# Designing a nanobody against a cupin protein

The target was the cupin type-2 domain-containing protein of Faecalibacillus intestinalis.

Target sequence: MFETEDEDLKYTLKWLVPNSQKNDMEPIIITLQPGGQYKEDKPHEGEEFGYVLTGSIFLHLGDKKNKVRKGESFYFKPRANHYISNPGKNEAKVVWVSTPPMF

Starting nanobody, numbered sequentially along the chain: QVQLVESGGGLVQAGGSLRLSCAASGSISSFLFMGWYRQAPGKQRDFLAVIFSNGVTDYADSVKGRFTISRDNAKNTAYLQMNSLKVEDTAVYYCAAVRLSSGIQKYWGQGTQVTVSS

In silico complex, binder last:
């Protein structure tokens, strides 16, 4: 199982499908500590989907910011800079899928 | 339409073990993931564990080391093995699943009661 951690951005990321570069989808599970976020990603073709397992996150898509709570999902075509953040006091866990693989 | 039915709940003494089952009315091989949640009276539904179609798992810190999620594709069933149970584990336990096809399909069971007595 492939796994990484970023101490500055306060996340742990697990890849769910090793060597996904040949696949159309790249599913991950990301855990954001309080105050954590994923790195900002540039626009690309494709689709992204997420499901919040626990906690809450904000989905940043360009200048827009949308709160997504546990049990809720999000979907977008990434035509703007995008990332997720956890400004809350509890850890958040998110299943996040990108087509094409971008993580 | 897939239905999820939880079973295996009941009354158990603190320190004991219990195994919950979540039977699906259709194949679970098409689910991206299945998971377990619980809800104690007056509280929000809390995440416990998730298992993905490839067998990868993750857990809430509060149950890590005590609870184990697993699945059996042949029986279309997911399980939650709960060991070292505490009174604070008393709750209704819910099974959940997500399938990604032409959209996001979310499924919830109706729940099974677990009561842990001291």
């Amino acid at each position: 199982m492939f796994e990484t951690e970023d101490e500055d951005l306060k996340y742990t990321l697990k890849w769910l499908v090793p060597n996904s570069q040949k696949n159309d989808m790249e599913p991950i599970i990301i855990t954001l500590q309080p105050g954590g976020q994923y790195k900002e990603d540039k626009p690309h073709e494709g689709e992204e989907f997420g499901y919040v397992l626990t906690g809450s996150i904000f989905l940043h898509l360009g200048d827009k910011k949308n709160k997504v709570r546990k049990g809720e999902s999000f979907y977008f075509k990434p035509r703007a800079n995008h990332y997720i953040s956890n400004p809350g006091k509890n850890e958040a866990k998110v299943v996040w899928v990108s087509t094409p693989p971008m993580f | 339409q897939v239905q999820l039915v939880e079973s295996g709940g009941g009354l158990v003494q603190a320190g004991g073990s219990l195994r919950l089952s979540c039977a699906a009315s259709g194949s679970i091989s098409s689910f991206l993931f299945m998971g377990w949640y619980r809800q104690a009276p007056g509280k929000q539904r809390d995440f416990l564990a998730v298992i993905f179609s490839n067998g990868v798992t993750d857990y809430a810190d509060s149950v890590k080391g005590r609870f184990t999620i697993s699945r059996d594709n042949a029986k279309n069933t997911a399980y939650l093995q709960m060991n070292s149970l505490k009174v604070e584990d008393t709750a209704v336990y819910y099974c959940a699943a997500v399938r990604l096809s032409s959209g996001i399909q979310k499924y919830w069971g109706q729940g099974t009661q677990v009561t842990v007595s001291s």

All structures and binding effects here were computed rather than measured, and may be mistaken.

Design 1. F33L was predicted to weaken binding. In the starting design, the binder's F33 in CDR1 lay against target Y51, L53 and V95. Leucine kept the hydrophobic character, but the variant could not be placed reliably on the target. A broad aromatic ring probably covered these strand residues better. The starting design remained the incumbent, the design to beat.

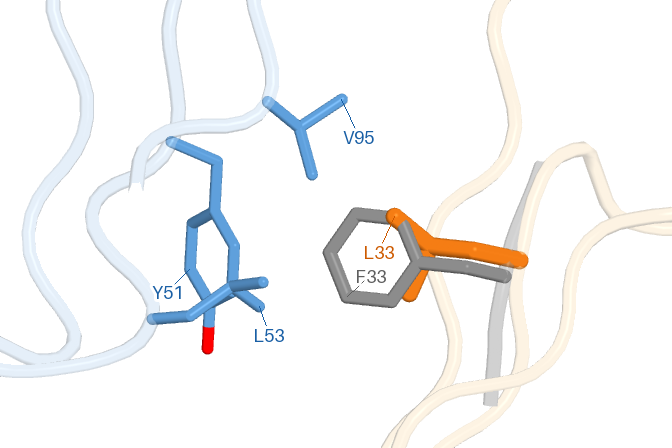
F33L beside target Y51, L53 and V95, with the old side chain gray, the new one orange and target residues blue. The close-ups each come from a single predicted structure, whose polar contacts are dashed; the discussion ignores those that don't recur across predictions.

Design 2. The predicted effect of L32V/F33W on binding was negative. These CDR1 swaps shortened the side chain touching target F49 and enlarged the ring beside target Y51, L53 and V95. No dependable model of the complex emerged, so lost reach and crowding both remained possible causes.

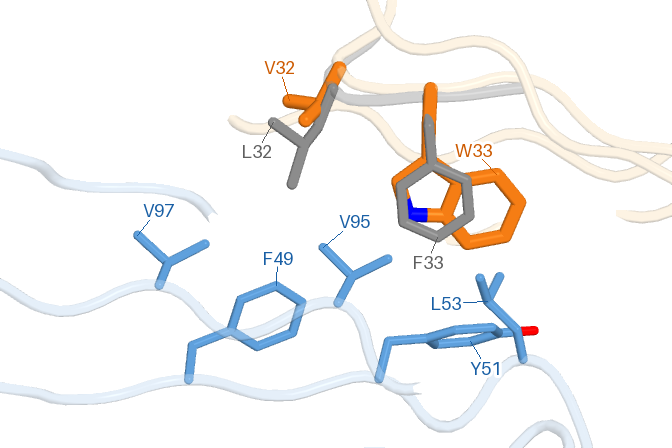
L32V/F33W with target F49, Y51, L53, V95 and V97.

Design 3. With N54R/D58S, the modelled interaction with the target suffered. In CDR2, N54 had hydrogen-bonded to the backbone of target L16, while D58 formed salt bridges with target K14 and K93. The variant's position was uncertain. Removing an acid and adding arginine plausibly made the loop a poorer match for those lysines.

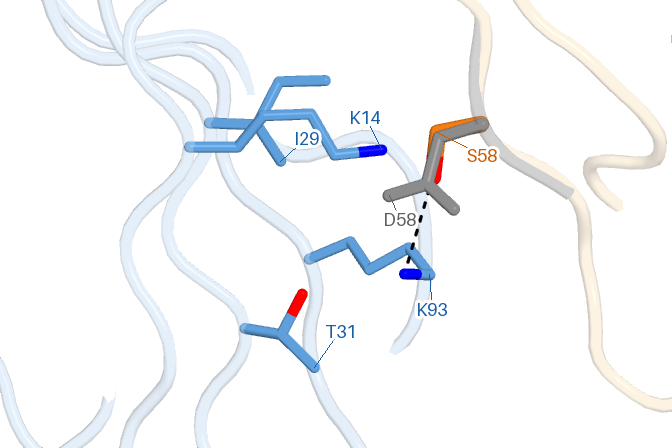
D58S with target K14, I29, T31 and K93.

Design 4. The L32I/F52V/L100V variant was predicted to engage the target less strongly than the incumbent did. Binder L32 and L100 had both contacted target F49, with L100 also reaching M25, and F52 had rested on target L16, I29 and V95. The valines may have left gaps, but the model was too uncertain to show this or to single out a swap.

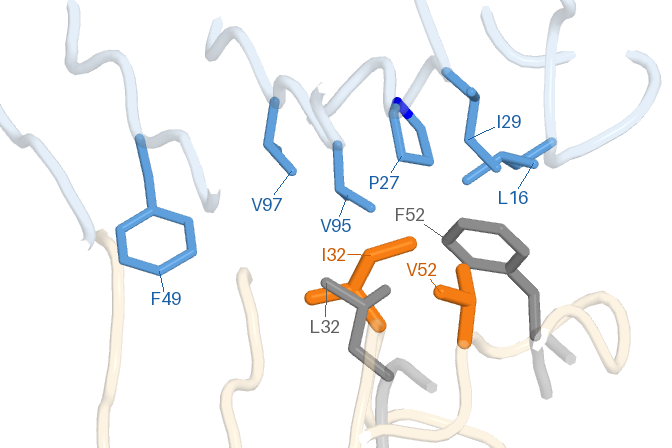
F52V and L32I with target L16, P27, I29, F49, V95 and V97.

Design 5. With F33Y/F52M/V56P in place, recognition of the target was expected to deteriorate. Tyrosine added a hydroxyl at a largely hydrophobic contact, and methionine replaced a rigid ring with a flexible chain. Proline constrained CDR2 where V56 had met target M1 and L16. Any of these could have contributed, and no clear binding arrangement was found.

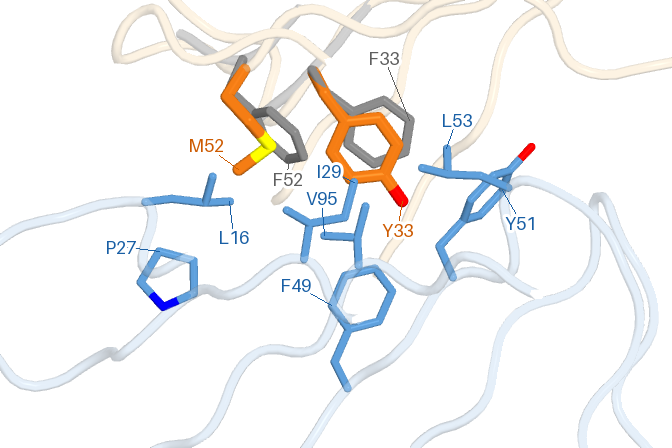
F52M and F33Y with target L16, I29, Y51, L53 and V95.

Design 6. R99E weakened predicted binding and left the binder's placement in doubt. R99, in CDR3, had made no lasting contact with the target, so the contacts did not explain the result. Reversing the charge might have acted through loop shape or longer-range electrostatics.

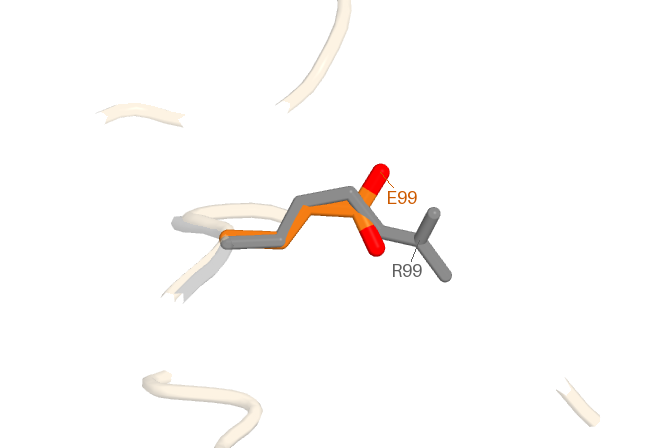
R99E, with no target residue close enough to be drawn.

Design 7. The computed effect of L32E on binding was negative. The binder's leucine had leaned on the ring of target F49, whereas the glutamate variant had no well-defined position. Taking a carboxylate out of water is costly without a partner to bond with, which probably made it unsuitable here.

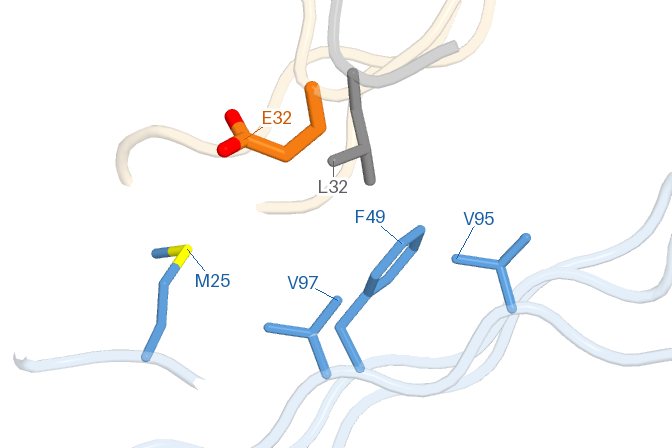
L32E with target M25, F49, V95 and V97.

Design 8. Under N54D/D58E, the predicted interaction suffered, and the complex could not be modelled reliably. Aspartate at 54 lacked the hydrogen-bond donor of the asparagine that had met target L16. Glutamate at 58 kept the charge facing target K14 and K93 but held it farther out. Either change could have spoiled the local geometry.

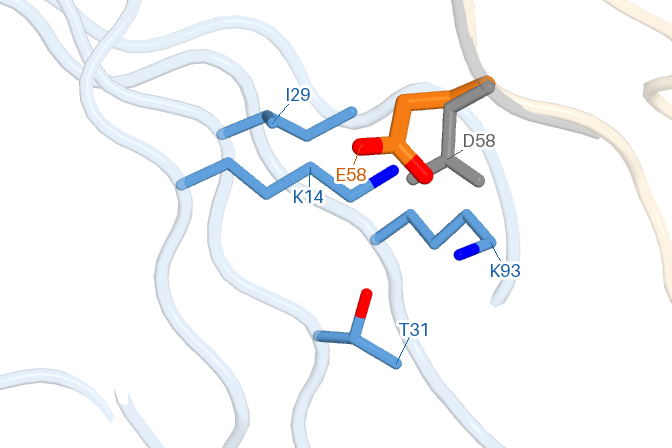
D58E with target K14, I29, T31 and K93.

Design 9. The V56A variant was expected to engage the target less strongly than the incumbent did. Valine had tied CDR2 to target M1 and L16, both hydrophobic loop residues. No trustworthy placement was obtained with alanine, whose lone methyl group was presumably too short to maintain that contact.

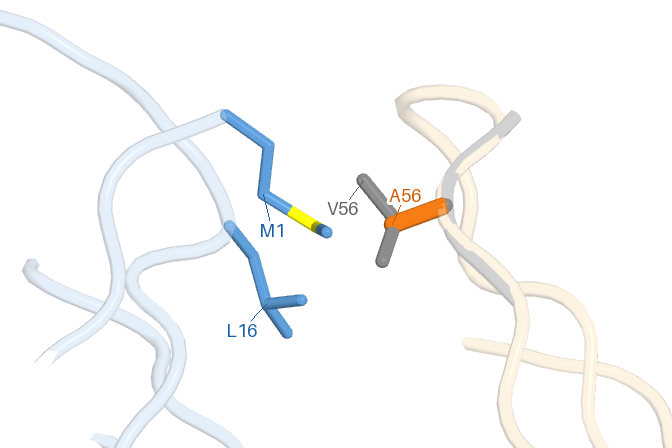
V56A with target M1 and L16.

Design 10. Once N54D/D58E/K106H was made, modelled recognition of the target deteriorated. This added a CDR3 swap to the pair from design 8. Binder K106 had lain along target Y51 and hydrogen-bonded to target S73. The shorter histidine did not rescue the pair, and with the complex unresolved its own effect was unknown.

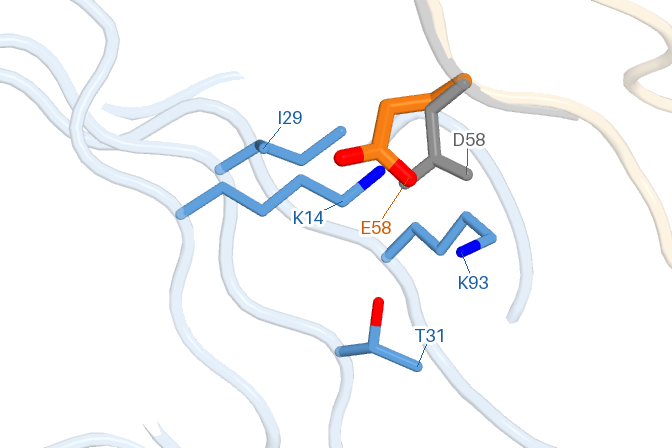
D58E shown with target K14, I29, T31 and K93.

Design 11. V56A/Y59I/V98F was predicted to weaken binding. Binder Y59 had only grazed target K93, while V98 in CDR3 sat against target Y51, where phenylalanine would have needed more room. The model gave no firm arrangement. Since V56A had already lost on its own, little could be learned about its companions.

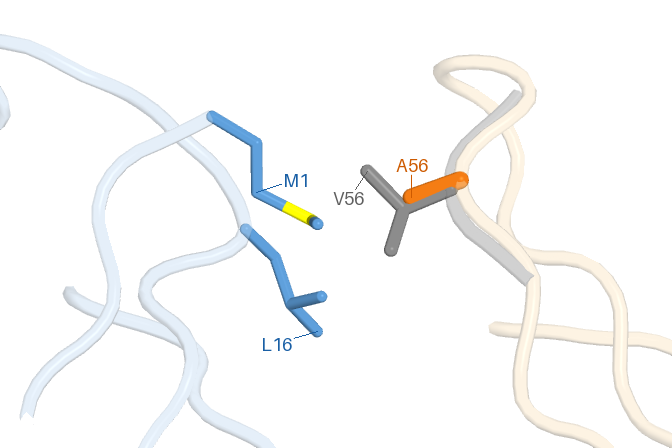
V56A beside target M1 and L16.

Design 12. The effect of I104Q on predicted binding was negative. This CDR3 isoleucine had nestled against target F49 and S73. Glutamine could in principle bond to a serine, but the variant found no convincing position. The hydrophobic contact with F49 was probably the more valuable feature.

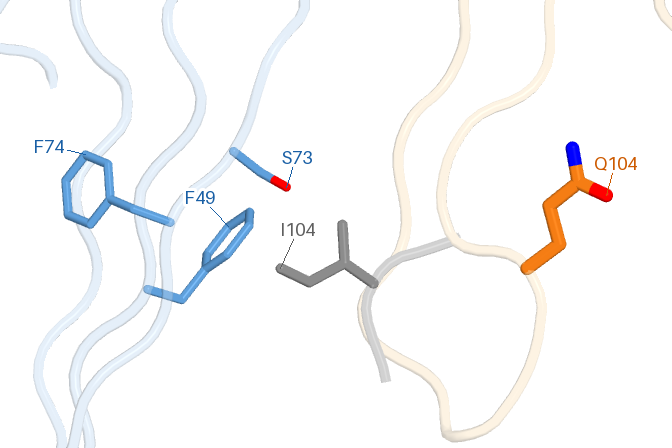
I104Q with target F49, S73 and F74.

Design 13. The computed interaction between the target and the V56S/I104P/K106H variant suffered. Serine reduced the nonpolar surface offered to target M1 and L16, and the CDR3 swaps altered residues facing target F49, Y51 and S73. Proline also removed a backbone hydrogen-bond donor. The geometry was uncertain, and the effects could not be separated.

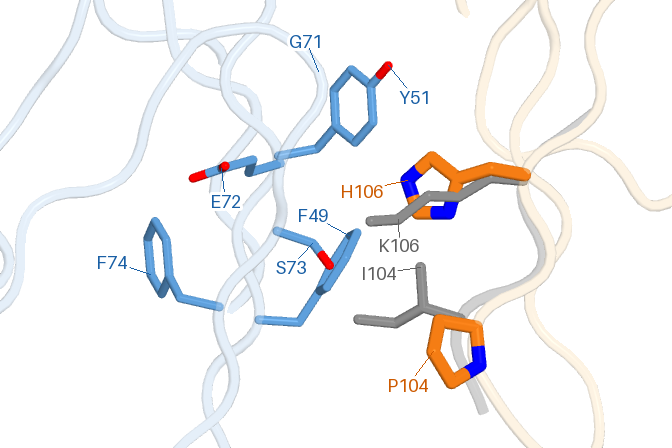
I104P and K106H with target F49, Y51, G71 and S73.

Design 14. The N54G variant was predicted to engage the target more strongly than the incumbent did. Glycine gave up the hydrogen bond to the backbone of target L16 and made no persistent contact itself. Binder K106 also lost its bond to target S73. However, the backbone of binder T57 gained a hydrogen bond to target K14. Glycine tolerates backbone angles that other residues resist, and may have let CDR2 settle closer to that strand. N54G was carried forward in the new incumbent.

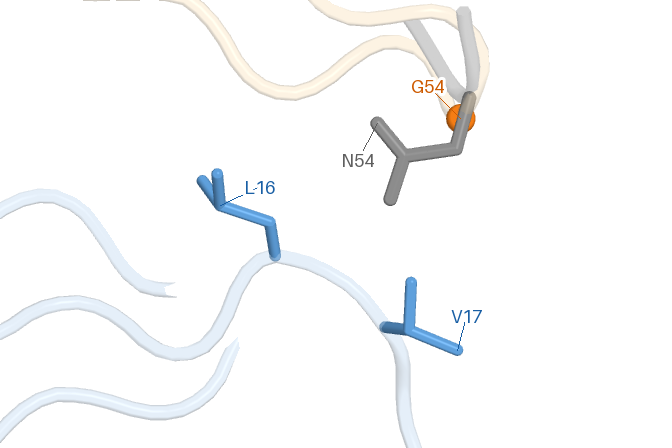
N54G with target L16 and V17.

Design 15. With V56N/D58E/I104P added, recognition was expected to deteriorate sharply, and no credible complex was obtained. The swaps put a polar amide where valine had met target M1 and L16, lengthened the acid bridging target K14 and K93, and replaced the isoleucine on target F49. D58E and I104P had both appeared in earlier losing combinations, but neither was ever tested alone.

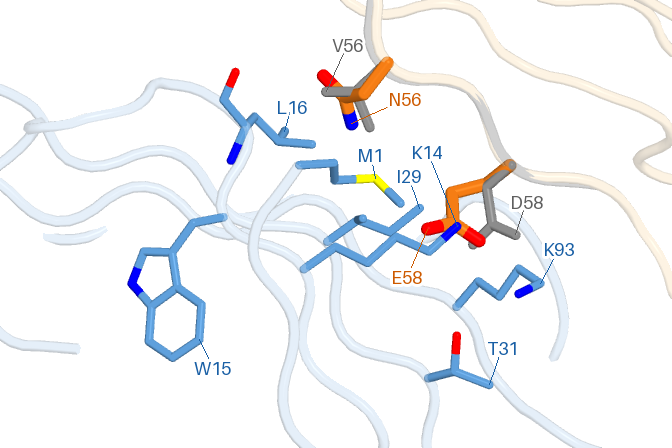
D58E and V56N with target M1, K14, L16, I29 and K93.

Design 16. F52L/K106T greatly improved predicted binding. Leucine at 52 kept the contacts with target I29 and V95, left L16, and reached P27 and I28. Threonine at 106 merely brushed target Y51, whereas lysine had lain against it and, in the incumbent, bonded to the backbone of target G71. Elsewhere, binder L32 gained target P27 and V97, and binder V56 gained target W15. Exchanging the ring for leucine may have let the loops seat more closely, although neither swap was isolated. Both joined the incumbent.

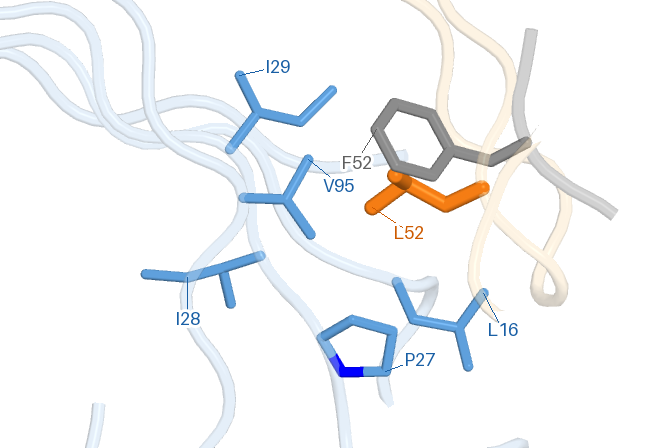
F52L with target L16, P27, I28, I29 and V95.

Design 17. The predicted effect of V50L/L52I on binding was strongly negative. In CDR2, V50 had contacted target L53, and L52 had fitted against target P27, I28, I29 and V95. The variant could not be positioned with any certainty. Both side chains stayed hydrophobic, which pointed to a problem of size or shape.

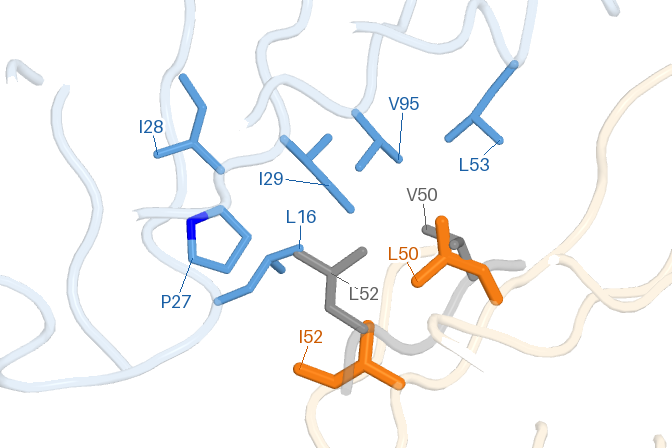
V50L/L52I with target P27, I28, I29, L53 and V95.

Design 18. With L32I/Y59F/L100I, the modelled interaction benefited. Binder I100 retained target F49 and exchanged M25 for V97. I32 touched target M25, P27, V95 and V97 only lightly, where leucine had pressed on P27, V95 and V97. F59, like the tyrosine, just skimmed target K93. Framework D46 recovered a salt bridge to target K70 seen in the starting design, while binder V56 lost contact with target I29. These mixed changes offered no single explanation. All three swaps entered the incumbent, including L32I, which had been part of losing design 4.

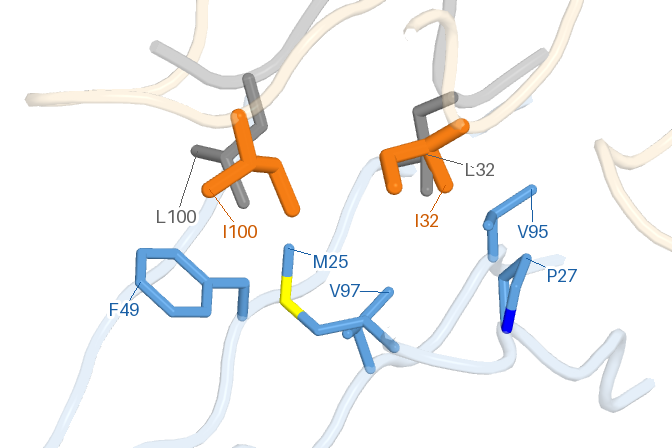
L32I and L100I with target M25, P27, F49, V95 and V97.

Design 19. The L52I/T57Q variant was predicted to engage the target far less strongly than the incumbent did. Q57 preserved the backbone hydrogen bond to target K14. I52 kept target P27, I29 and V95 but lost I28. Together with design 17, this suggested that isoleucine, which branches nearer the backbone, fitted less well than leucine. L52I was never tried alone, however, and so small a contact change did not fully explain the drop.

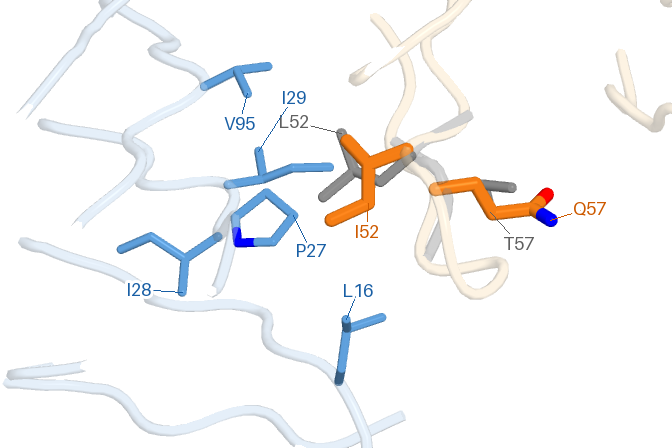
L52I/T57Q with target L16, P27, I28, I29 and V95.

The best overall was design 18, carrying L32I/F52L/N54G/Y59F/L100I/K106T. Its predicted binding was far better than the starting design's, and its interface was modelled with confidence.

Final sequence: QVQLVESGGGLVQAGGSLRLSCAASGSISSFIFMGWYRQAPGKQRDFLAVILSGGVTDFADSVKGRFTISRDNAKNTAYLQMNSLKVEDTAVYYCAAVRISSGIQTYWGQGTQVTVSS

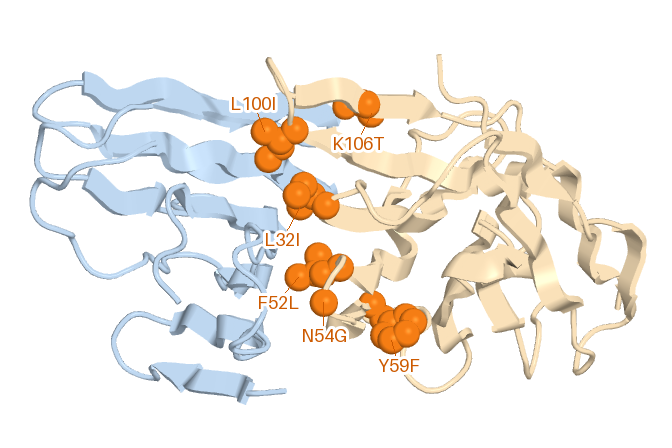
The whole final complex, with the target pale blue, the binder pale orange and side chains differing from the start as orange spheres.

What the predictions favored for this target was a closely fitted hydrophobic surface. Binder F33 supplied a ring for target Y51, L53 and V95, and L52 an aliphatic chain for target P27, I28, I29 and V95. V56 covered target M1 and K14 to L16. In CDR3, I100 and I104 met target F49, and V98 met target Y51. Binder F47 and V50 added contacts with target L53.

Polar contacts completed the modelled interface. Binder D58 paired with target K14 and K93, and glycine at 54 accompanied a backbone bond from T57 to target K14. Framework Q44, R45 and D46 held target K70, while Y37 bonded to the backbone of target L53. Of these framework contacts, none was tested by a swap. Neither was binder D61, which remained near the like-charged target E91.

The single swaps argued against leucine at binder position 33, alanine at 56, glutamate at 32 or 99, and glutamine at 104. Combinations also cautioned against isoleucine at 52 and replacing D58. The side-chain hydrogen bonds of N54 and K106, by contrast, appeared dispensable.